# Editing a minibinder against the chaperone NapD

The target is NapD from Acetobacteraceae, a chaperone for periplasmic nitrate reductase. The sequence used here may represent a single domain.

Target sequence: MPDAFHVSSLVVHCRRERAAAIAAVLRDMDGMEVHGGVPEGKLVVTLETATEGDIVERLNQVQLLDGVLAATLVFHQFEPSHPRDSSTGSSSYGSLTP

The binding site lies mainly on the target's β-strands, where valines and phenylalanines mix with small polar residues, a histidine and several charged side chains. The binder has 65 residues and faces this surface with its second and third helices.

Starting binder: SEDFIYALFQYLKNNIKLSPKAESLAESVDKSVEKLLKKGGPRARIKIYVLLRGFFVVIKILNDD

Co-folded model of the target and the binder:
């Protein structure tokens, strides 16, 4: 079972008066969650996608929302092939290249 | 490091005086982290790490009042 699991964090800067509406739109997007920052118009967002290219597509979509000033990718990680993680992470897998 | 970033988050929440804006963000993010911890598993751990990386970017901005 091939598991391509990409998780990205985004910061979405938006007009303060539009932040709640923008957050609602984001929450309806598949794989996207808003974790806070609504009152300040600086949204902390995570995005799950099947591919790296989907990240760019979703960033572009967010950038076009009315009231969005900028959408910035902060960090991206993906999950490698799934079978070795079935035992609750007996090895430390990561795509971390900091 | 995923253990480190979580410990740093808990330390910040519990021991650092945050501006009202930064405190509000930290509380919202904490609720998300707690939900992910309850789910558990390797995908939840990756999400927590990635989420907190984003959080620390925004918290720095908000706390720079």
């Amino acid at each position: 079972m091939p598991d391509a699991f990409h998780v990205s964090s985004l910061v979405v800067h938006c007009r303060r008066e539009r932040a709640a509406a923008i957050a609602a739109v984001l929450r309806d997007m598949d794989g996207m969650e808003v974790h806070g920052g609504v009152p300040e118009g600086k949204l902390v967002v995570t995005l799950e996608t099947a591919t790296e290219g989907d990240i760019v597509e979703r960033l572009n979509q967010v950038q076009l929302l009315d009231g969005v000033l900028a959408a910035t990718l902060v960090f991206h990680q993906f999950e490698p092939s799934h079978p070795r993680d079935s035992s609750t992470g007996s090895s430390s897998y990561g795509s971390l290249t900091p | 490091s995923e253990d480190f970033i979580y410990a740093l988050f808990q330390y910040l929440k519990n021991n650092i005086k945050l501006s009202p804006k930064a405190e509000s963000l930290a509380e919202s993010v904490d609720k998300s982290v707690e939900k992910l911890l309850k789910k558990g598993g390797p995908r939840a751990r990756i999400k927590i790490y990635v989420l907190l990386r984003g959080f620390f970017v925004v918290i720095k901005i908000l706390n720079d009042d």

Every structure and outcome here is computed, and no binding has been measured. A script chooses the edits and applies them to the parent, meaning the best design so far. Edits are always in the binder, and residues of the target are identified as such.

## Design 1

What does Val50Thr/Phe55Ile do in helix 3?

The modelled interaction gets weaker, so the starting binder remains the parent. Val50 sits against target Val7, Ser8, Ser9 and Phe75, with a backbone hydrogen bond to that Ser9. Threonine keeps these contacts but brings a hydroxyl into a partly nonpolar spot. Ile55 loses the faint contact of Phe55 with target Val44. Either change could be responsible.

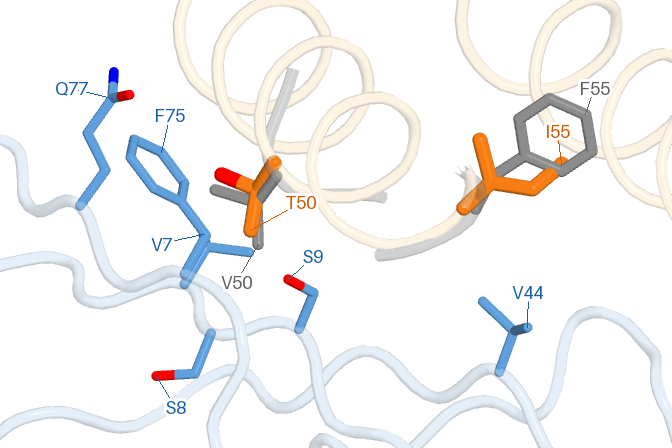
Val50Thr/Phe55Ile near target Val7, Ser9, Val44 and Phe75, with old side chains gray, new ones orange and target residues blue. Dashes in these pictures mark polar contacts in a single prediction; the text follows the consensus of the predictions, so the two can differ.

## Design 2

How does Lys21Glu/Pro42Tyr compare with the parent?

It is about level by the score and is not kept. Position 21 in helix 2 rests against target Glu40 with either charge. In helix 3, Pro42 only grazes target Glu79, whereas tyrosine hydrogen-bonds to it and reaches target His82. Binder Lys47 meanwhile slips off target Val7.

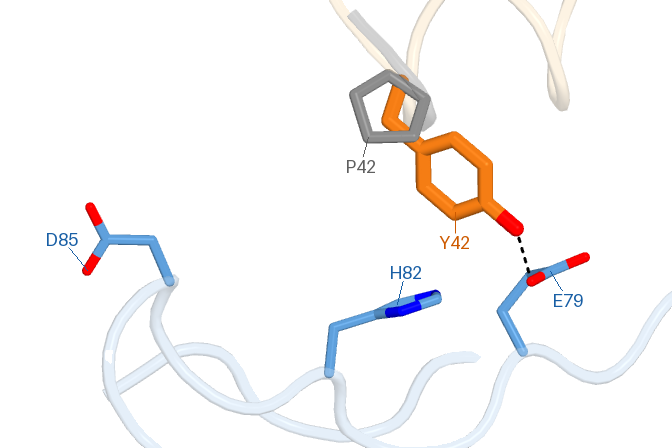
Pro42Tyr beside target Glu79, His82 and Asp85.

## Design 3

What follows from Ile61Asn/Leu62Asp, near the end of helix 3?

The pair is predicted to be harmful and is dropped. Ile61 and Leu62 lie against target Lys42 and Glu40, respectively. Asn61 makes no lasting contact, and Asp62 only brushes target Lys42. Charged residues have nonpolar stems, which the original hydrophobic side chains probably cover better than short polar ones can.

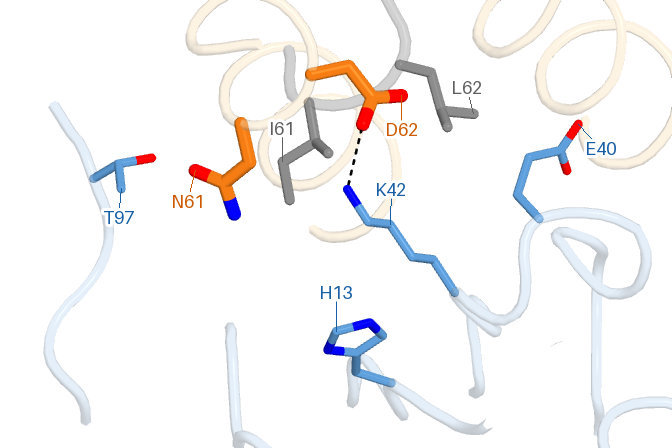
Ile61Asn/Leu62Asp with target His13, Glu40 and Lys42.

## Design 4

How does the binder respond to Arg43Ile/Leu51Ala, both in helix 3?

The result is inferior by the score, and the parent stays. Arg43 leans on target Phe5, which isoleucine hardly reaches. Leu51 touches target His35 and Thr46, while alanine keeps only the histidine. New contacts elsewhere, including those of binder Val58 and Leu62 with target Lys42, apparently do not make up for the shorter side chains.

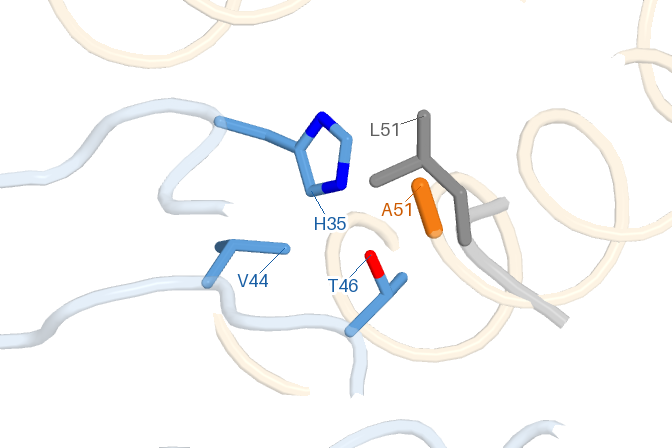
Leu51Ala facing target His35, Val44 and Thr46.

## Design 5

What is the effect of Ser32Gly/Leu51Asn?

The modelled interaction gets much weaker, and the edits are discarded. The binder cannot be placed reliably, so its new contacts are unknown. Glycine removes the hydroxyl of Ser32, a residue that hydrogen-bonds to target His35, and may loosen helix 2. Asparagine puts a polar amide where leucine meets the same histidine, so both edits may disturb one patch.

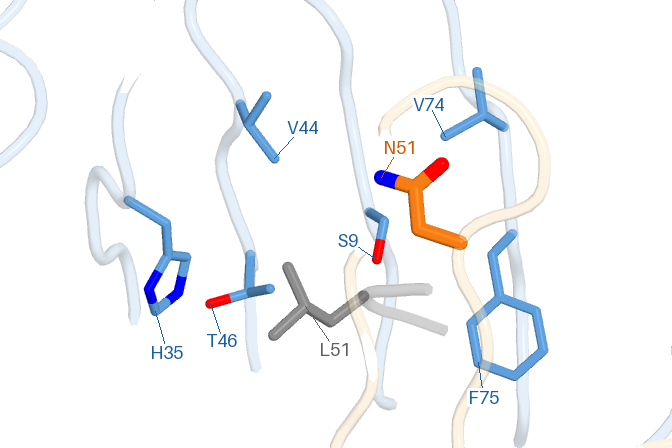
Leu51Asn with target Ser9, His35, Val44 and Thr46.

## Design 6

Where does Ser32Ala/Arg43Ile stand?

It is far inferior by the score and is set aside. Ala32 cannot make serine's hydrogen bond and scarcely meets target His35. Ile43 leaves target Phe5, and binder Lys47 loses its salt bridge to target Glu33. Alanine suits helices, so lost contacts seem a likelier cause than a loosened helix, although neither edit is tested alone.

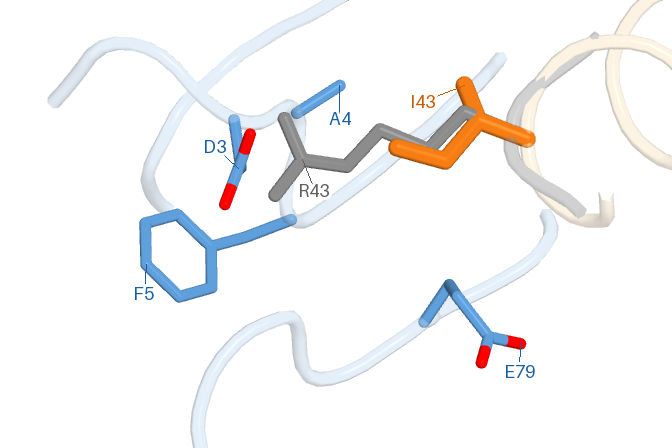
Arg43Ile near target Asp3, Phe5 and Glu79.

## Design 7

What comes of Gln10Leu/Ile46Leu?

These edits are predicted to be harmless, but bring no gain and are not adopted. Position 10 in helix 1 has no stable target contact in either form. In helix 3, Ile46 meets target Val7, Gln77 and Glu79. Leucine keeps the first two and trades the glutamate for target Phe5 and Phe78, suggesting room for either hydrophobic shape.

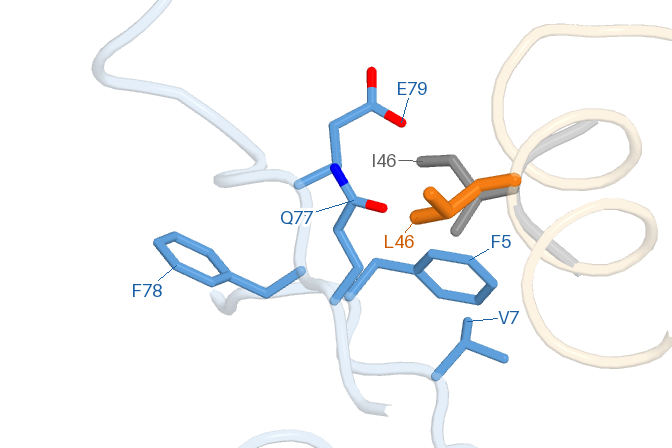
Ile46Leu among target Phe5, Val7, Gln77, Phe78 and Glu79.

## Design 8

How does Arg43Met/Arg53Lys fare in helix 3?

The modelled interaction is essentially unchanged, and the parent stays. Met43 preserves the contact with target Phe5 and adds target Glu79, while Lys53 rests on target Phe75 as arginine does. Long, flexible side chains can plausibly stand in for arginine's stem. Binder Lys47 again loses target Val7 without evident cost.

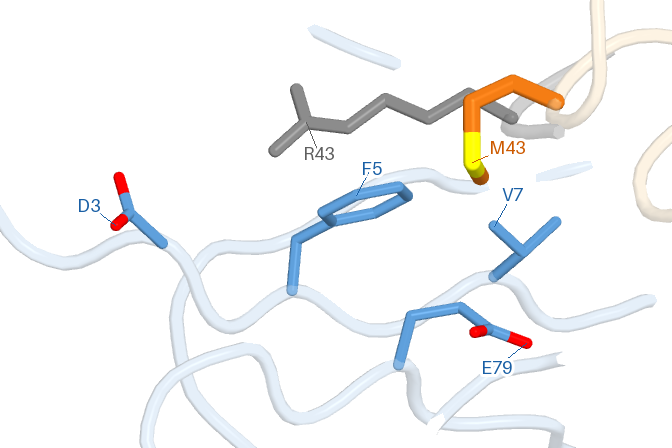
Arg43Met alongside target Phe5, Val7 and Glu79.

## Design 9

What happens with Leu51Ser/Leu62Lys?

This pair is predicted to be very harmful and is rejected. No dependable arrangement of the complex emerges. Serine is probably too small and polar to replace leucine against target His35 and Thr46. Lys62 might be expected to attract target Glu40, but it could also repel nearby target Lys42, so its part is unclear.

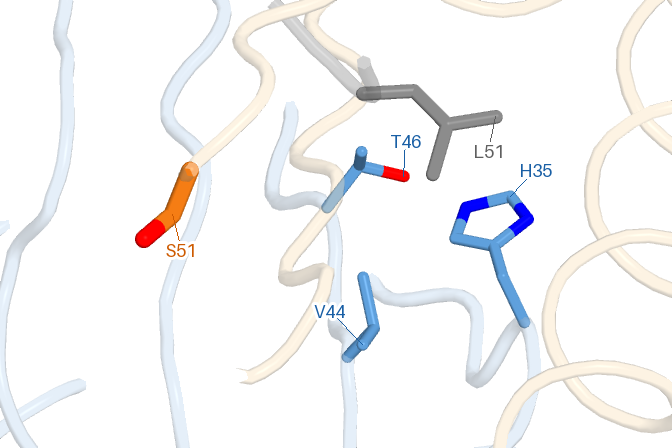
Leu51Ser laid onto the parent's pose, beside target His35, Val44 and Thr46.

## Design 10

What do the two tryptophans of Arg43Trp/Val58Trp do?

They make the modelled interaction much weaker and are not retained. Trp43 still touches target Phe5. Further along helix 3, Val58 fits against target Val11 and Val44, whereas Trp58 spreads over target Ser9, His35, Val44 and Val45 and hydrogen-bonds to the backbone of target Leu10.

Binder Ile61 gains contacts, but in helix 2, Leu25 and Ser32 lose their packing against target Gly36 and His35, respectively. The bulky ring at 58 may be pushing that helix aside.

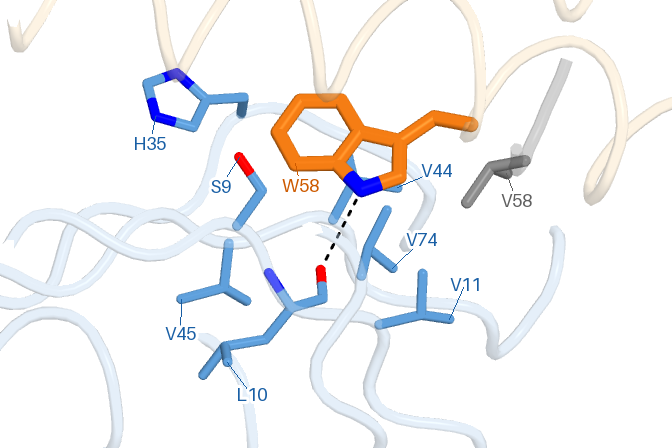
Val58Trp among target Ser9, Leu10, Val11, His35 and Val44.

## Design 11

What results from combining Lys21Glu/Ile46Leu?

The design roughly ties with the parent by the score and does not replace it. Glu21 stays against target Glu40, as lysine does. Leu46 again holds target Val7 and Gln77 while exchanging target Glu79 for Phe5. Each edit has now been tolerated with two different partners, suggesting some freedom at both positions.

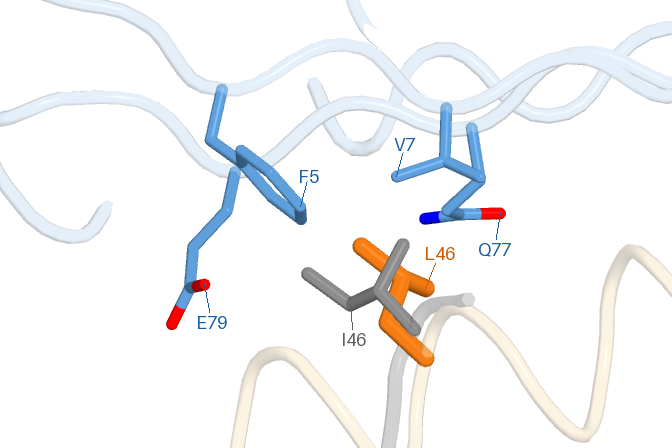
Ile46Leu with target Phe5, Val7, Gln77 and Glu79.

## Design 12

How does Pro42Arg/Arg53Ile affect the complex?

It is predicted to be harmless, with no advantage to carry forward. Arg42 turns proline's glancing contact with target Glu79 into a salt bridge, and Ile53 takes over arginine's contact with target Phe75. A salt bridge may add little when its partners must give up favorable contacts with water.

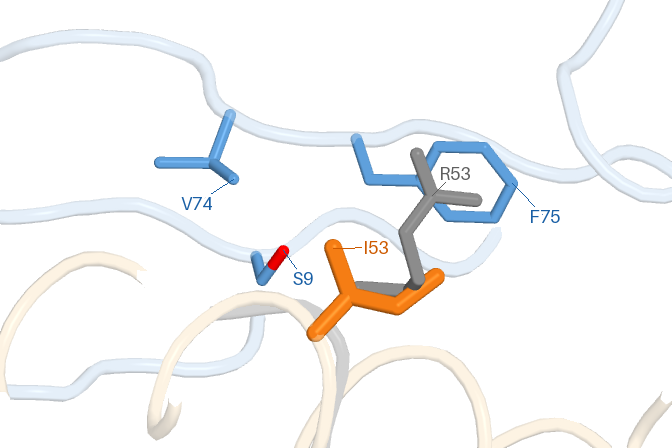
Arg53Ile near target Ser9, Val74 and Phe75.

## Design 13

What does Ile61Tyr/Leu62Ser change?

The modelled interaction weakens, so the parent stands. The original packing against target Lys42 and Glu40 disappears, and both new residues merely skim the lysine. Together with design 3, this suggests that the end of helix 3 prefers aliphatic side chains, though the two positions are not separated.

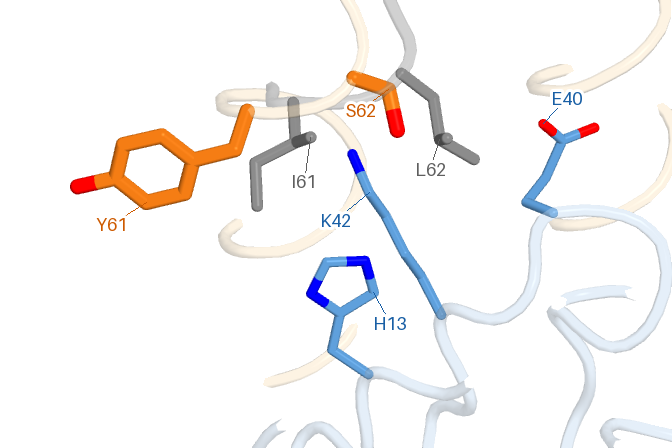
Ile61Tyr/Leu62Ser beside target His13, Glu40 and Lys42.

## Design 14

How does Leu25Tyr/Arg43Glu turn out?

By the score it is far inferior, and it is dropped. The binder's placement is too uncertain to read contacts from. In the parent, Leu25 lies against target Gly36 and Val44, where tyrosine may be too large. Glu43 also replaces the arginine on target Phe5 with a negative charge near target glutamates. Either could explain the loss.

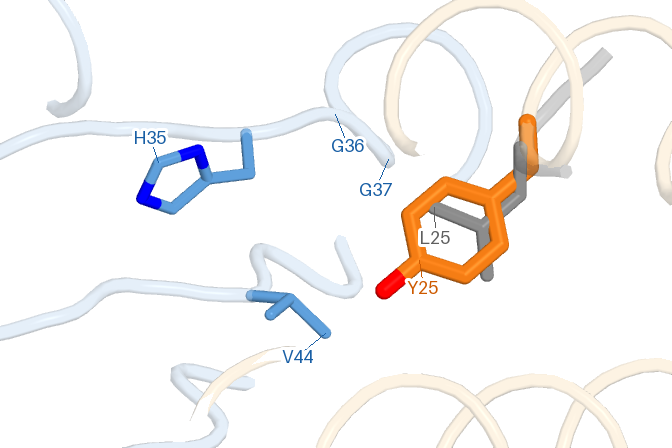
Leu25Tyr with target His35, Gly36, Gly37 and Val44.

## Design 15

What about the two amides of Leu51Asn/Val58Gln?

They are predicted to be very harmful and are left behind. The model offers no trustworthy binding position. Leu51 and Val58 normally cover target His35, Thr46, Val11 and Val44 between them. Burying amides is costly unless they find hydrogen-bond partners, so the pair probably spoils the hydrophobic face of helix 3.

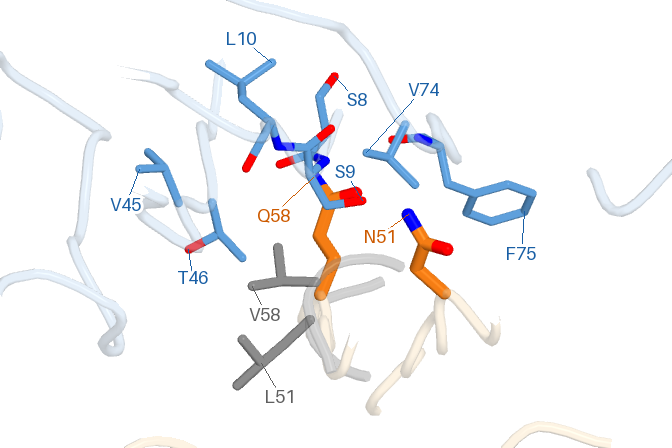
Leu51Asn/Val58Gln laid onto the parent's pose, with target Ser8, Ser9, Leu10, Val45 and Thr46.

## Design 16

Where does Glu23Gln/Pro42Glu leave the binder?

The modelled interaction stays about the same, and the parent is retained. Position 23 in helix 2 has no persistent target contact before or after. Glu42, like proline, only grazes target Glu79, so the like charges may have room to avoid each other.

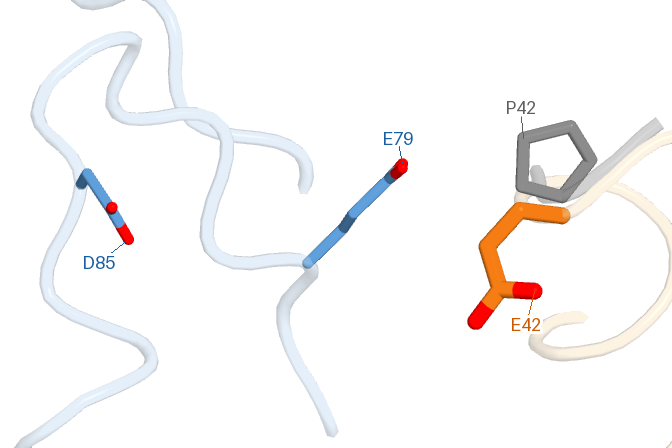
Pro42Glu near target Glu79 and Asp85.

## Design 17

How does Pro42His/Val58Met compare?

It is comparable by the score and is not taken up. His42 gains a hydrogen bond to target Glu79. Met58 keeps valine's contacts with target Val11 and Val44 and extends to target Lys42, which binder Ile61 now releases. Being flexible and nonpolar, methionine probably adapts to this spot more easily than tryptophan or glutamine.

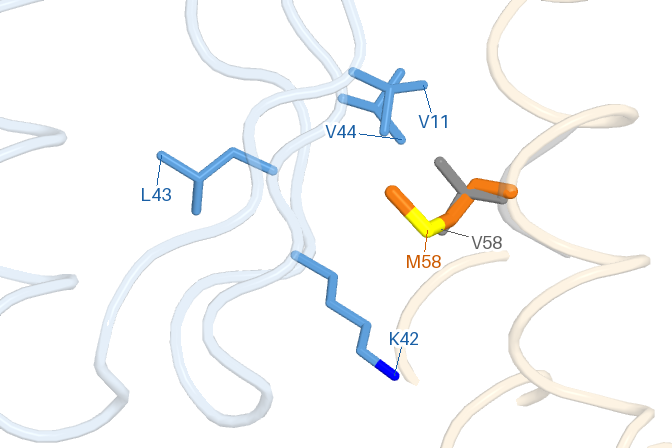
Val58Met against target Val11, Lys42 and Val44.

## Design 18

What does Ser24Arg/Ala26Thr do in helix 2?

The modelled interaction gets stronger, and this design becomes the parent. Neither original residue has a lasting contact with the target. Arg24 now reaches target Glu40 and forms a salt bridge, while Thr26 still has no partner there. The arginine is the likelier contributor, since it adds a charge pair without sacrificing packing, but an indirect effect of threonine cannot be excluded.

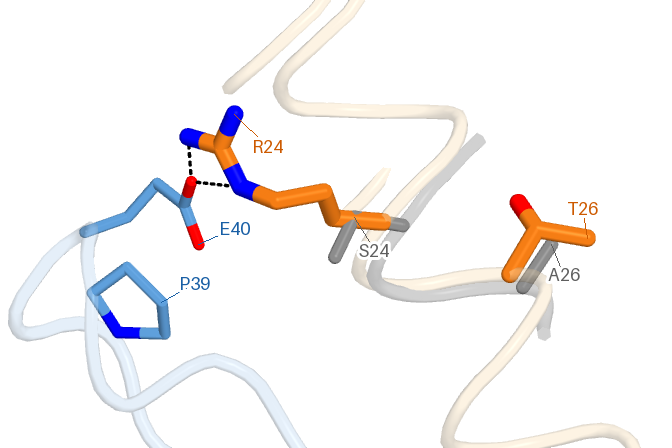
Ser24Arg/Ala26Thr with target Pro39 and Glu40.

## Design 19

What happens when Tyr49Gln/Arg53Glu is added to this parent?

The pair is predicted to be helpful and is carried forward. Both helix 3 positions lie against target Phe75 before and after, so the contacts do not explain the gain, and neither edit can be credited alone. The result does suggest that this ring needs neither an aromatic neighbor at 49 nor a positive one at 53.

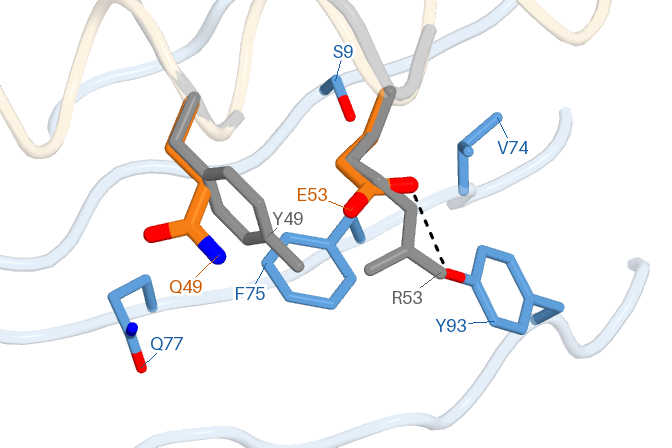
Tyr49Gln/Arg53Glu near target Val74, Phe75 and Gln77.

## The resulting binder

The best design overall is design 19, which carries Ser24Arg/Ala26Thr/Tyr49Gln/Arg53Glu. It is superior to the starting binder by the score, and its interface is predicted with confidence.

Final binder: SEDFIYALFQYLKNNIKLSPKAERLTESVDKSVEKLLKKGGPRARIKIQVLLEGFFVVIKILNDD

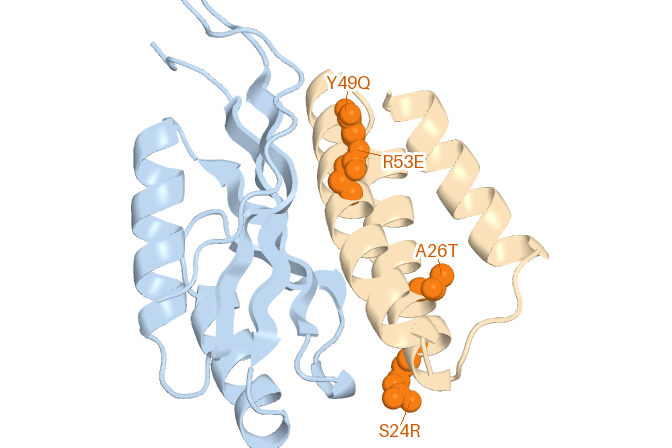
The whole final complex, with the target pale blue, the binder pale orange and side chains that differ from the start as orange spheres.

## What does NapD want from a binder?

The predictions favor a stripe of medium-sized hydrophobic side chains along helix 3. Binder Ile46 and Val50 cover the area around target Val7, and binder Leu51 meets target His35 and Thr46. Binder Val57 and Val58 share target Val11, while binder Ile61 and Leu62 lie against target Lys42 and Glu40. Leucine at 46 and methionine at 58 appear acceptable.

On helix 2, the favored design keeps Leu25 against target Gly36 and Val44, hydrogen-bonds through Ser28 and Ser32 to target His35, and pairs Arg24 with target Glu40. Binder Arg43 and Lys47 on helix 3 pair with other target glutamates, although methionine can serve at 43. Binder positions 21, 42 and 53 tolerate varied chemistry, and Gln49 with Glu53 is the preferred combination beside target Phe75.

Because every edit comes in a pair, the cautions are inferences. The predictions disfavor small or polar residues at 51, tryptophan or glutamine at 58, and loss of the serine at 32 or the aliphatic pair at 61 and 62. Tyrosine at 25, isoleucine or glutamate at 43, and Val50Thr/Phe55Ile are also suspect. Overall, they favor preserving the hydrophobic center and adjusting the polar residues around it.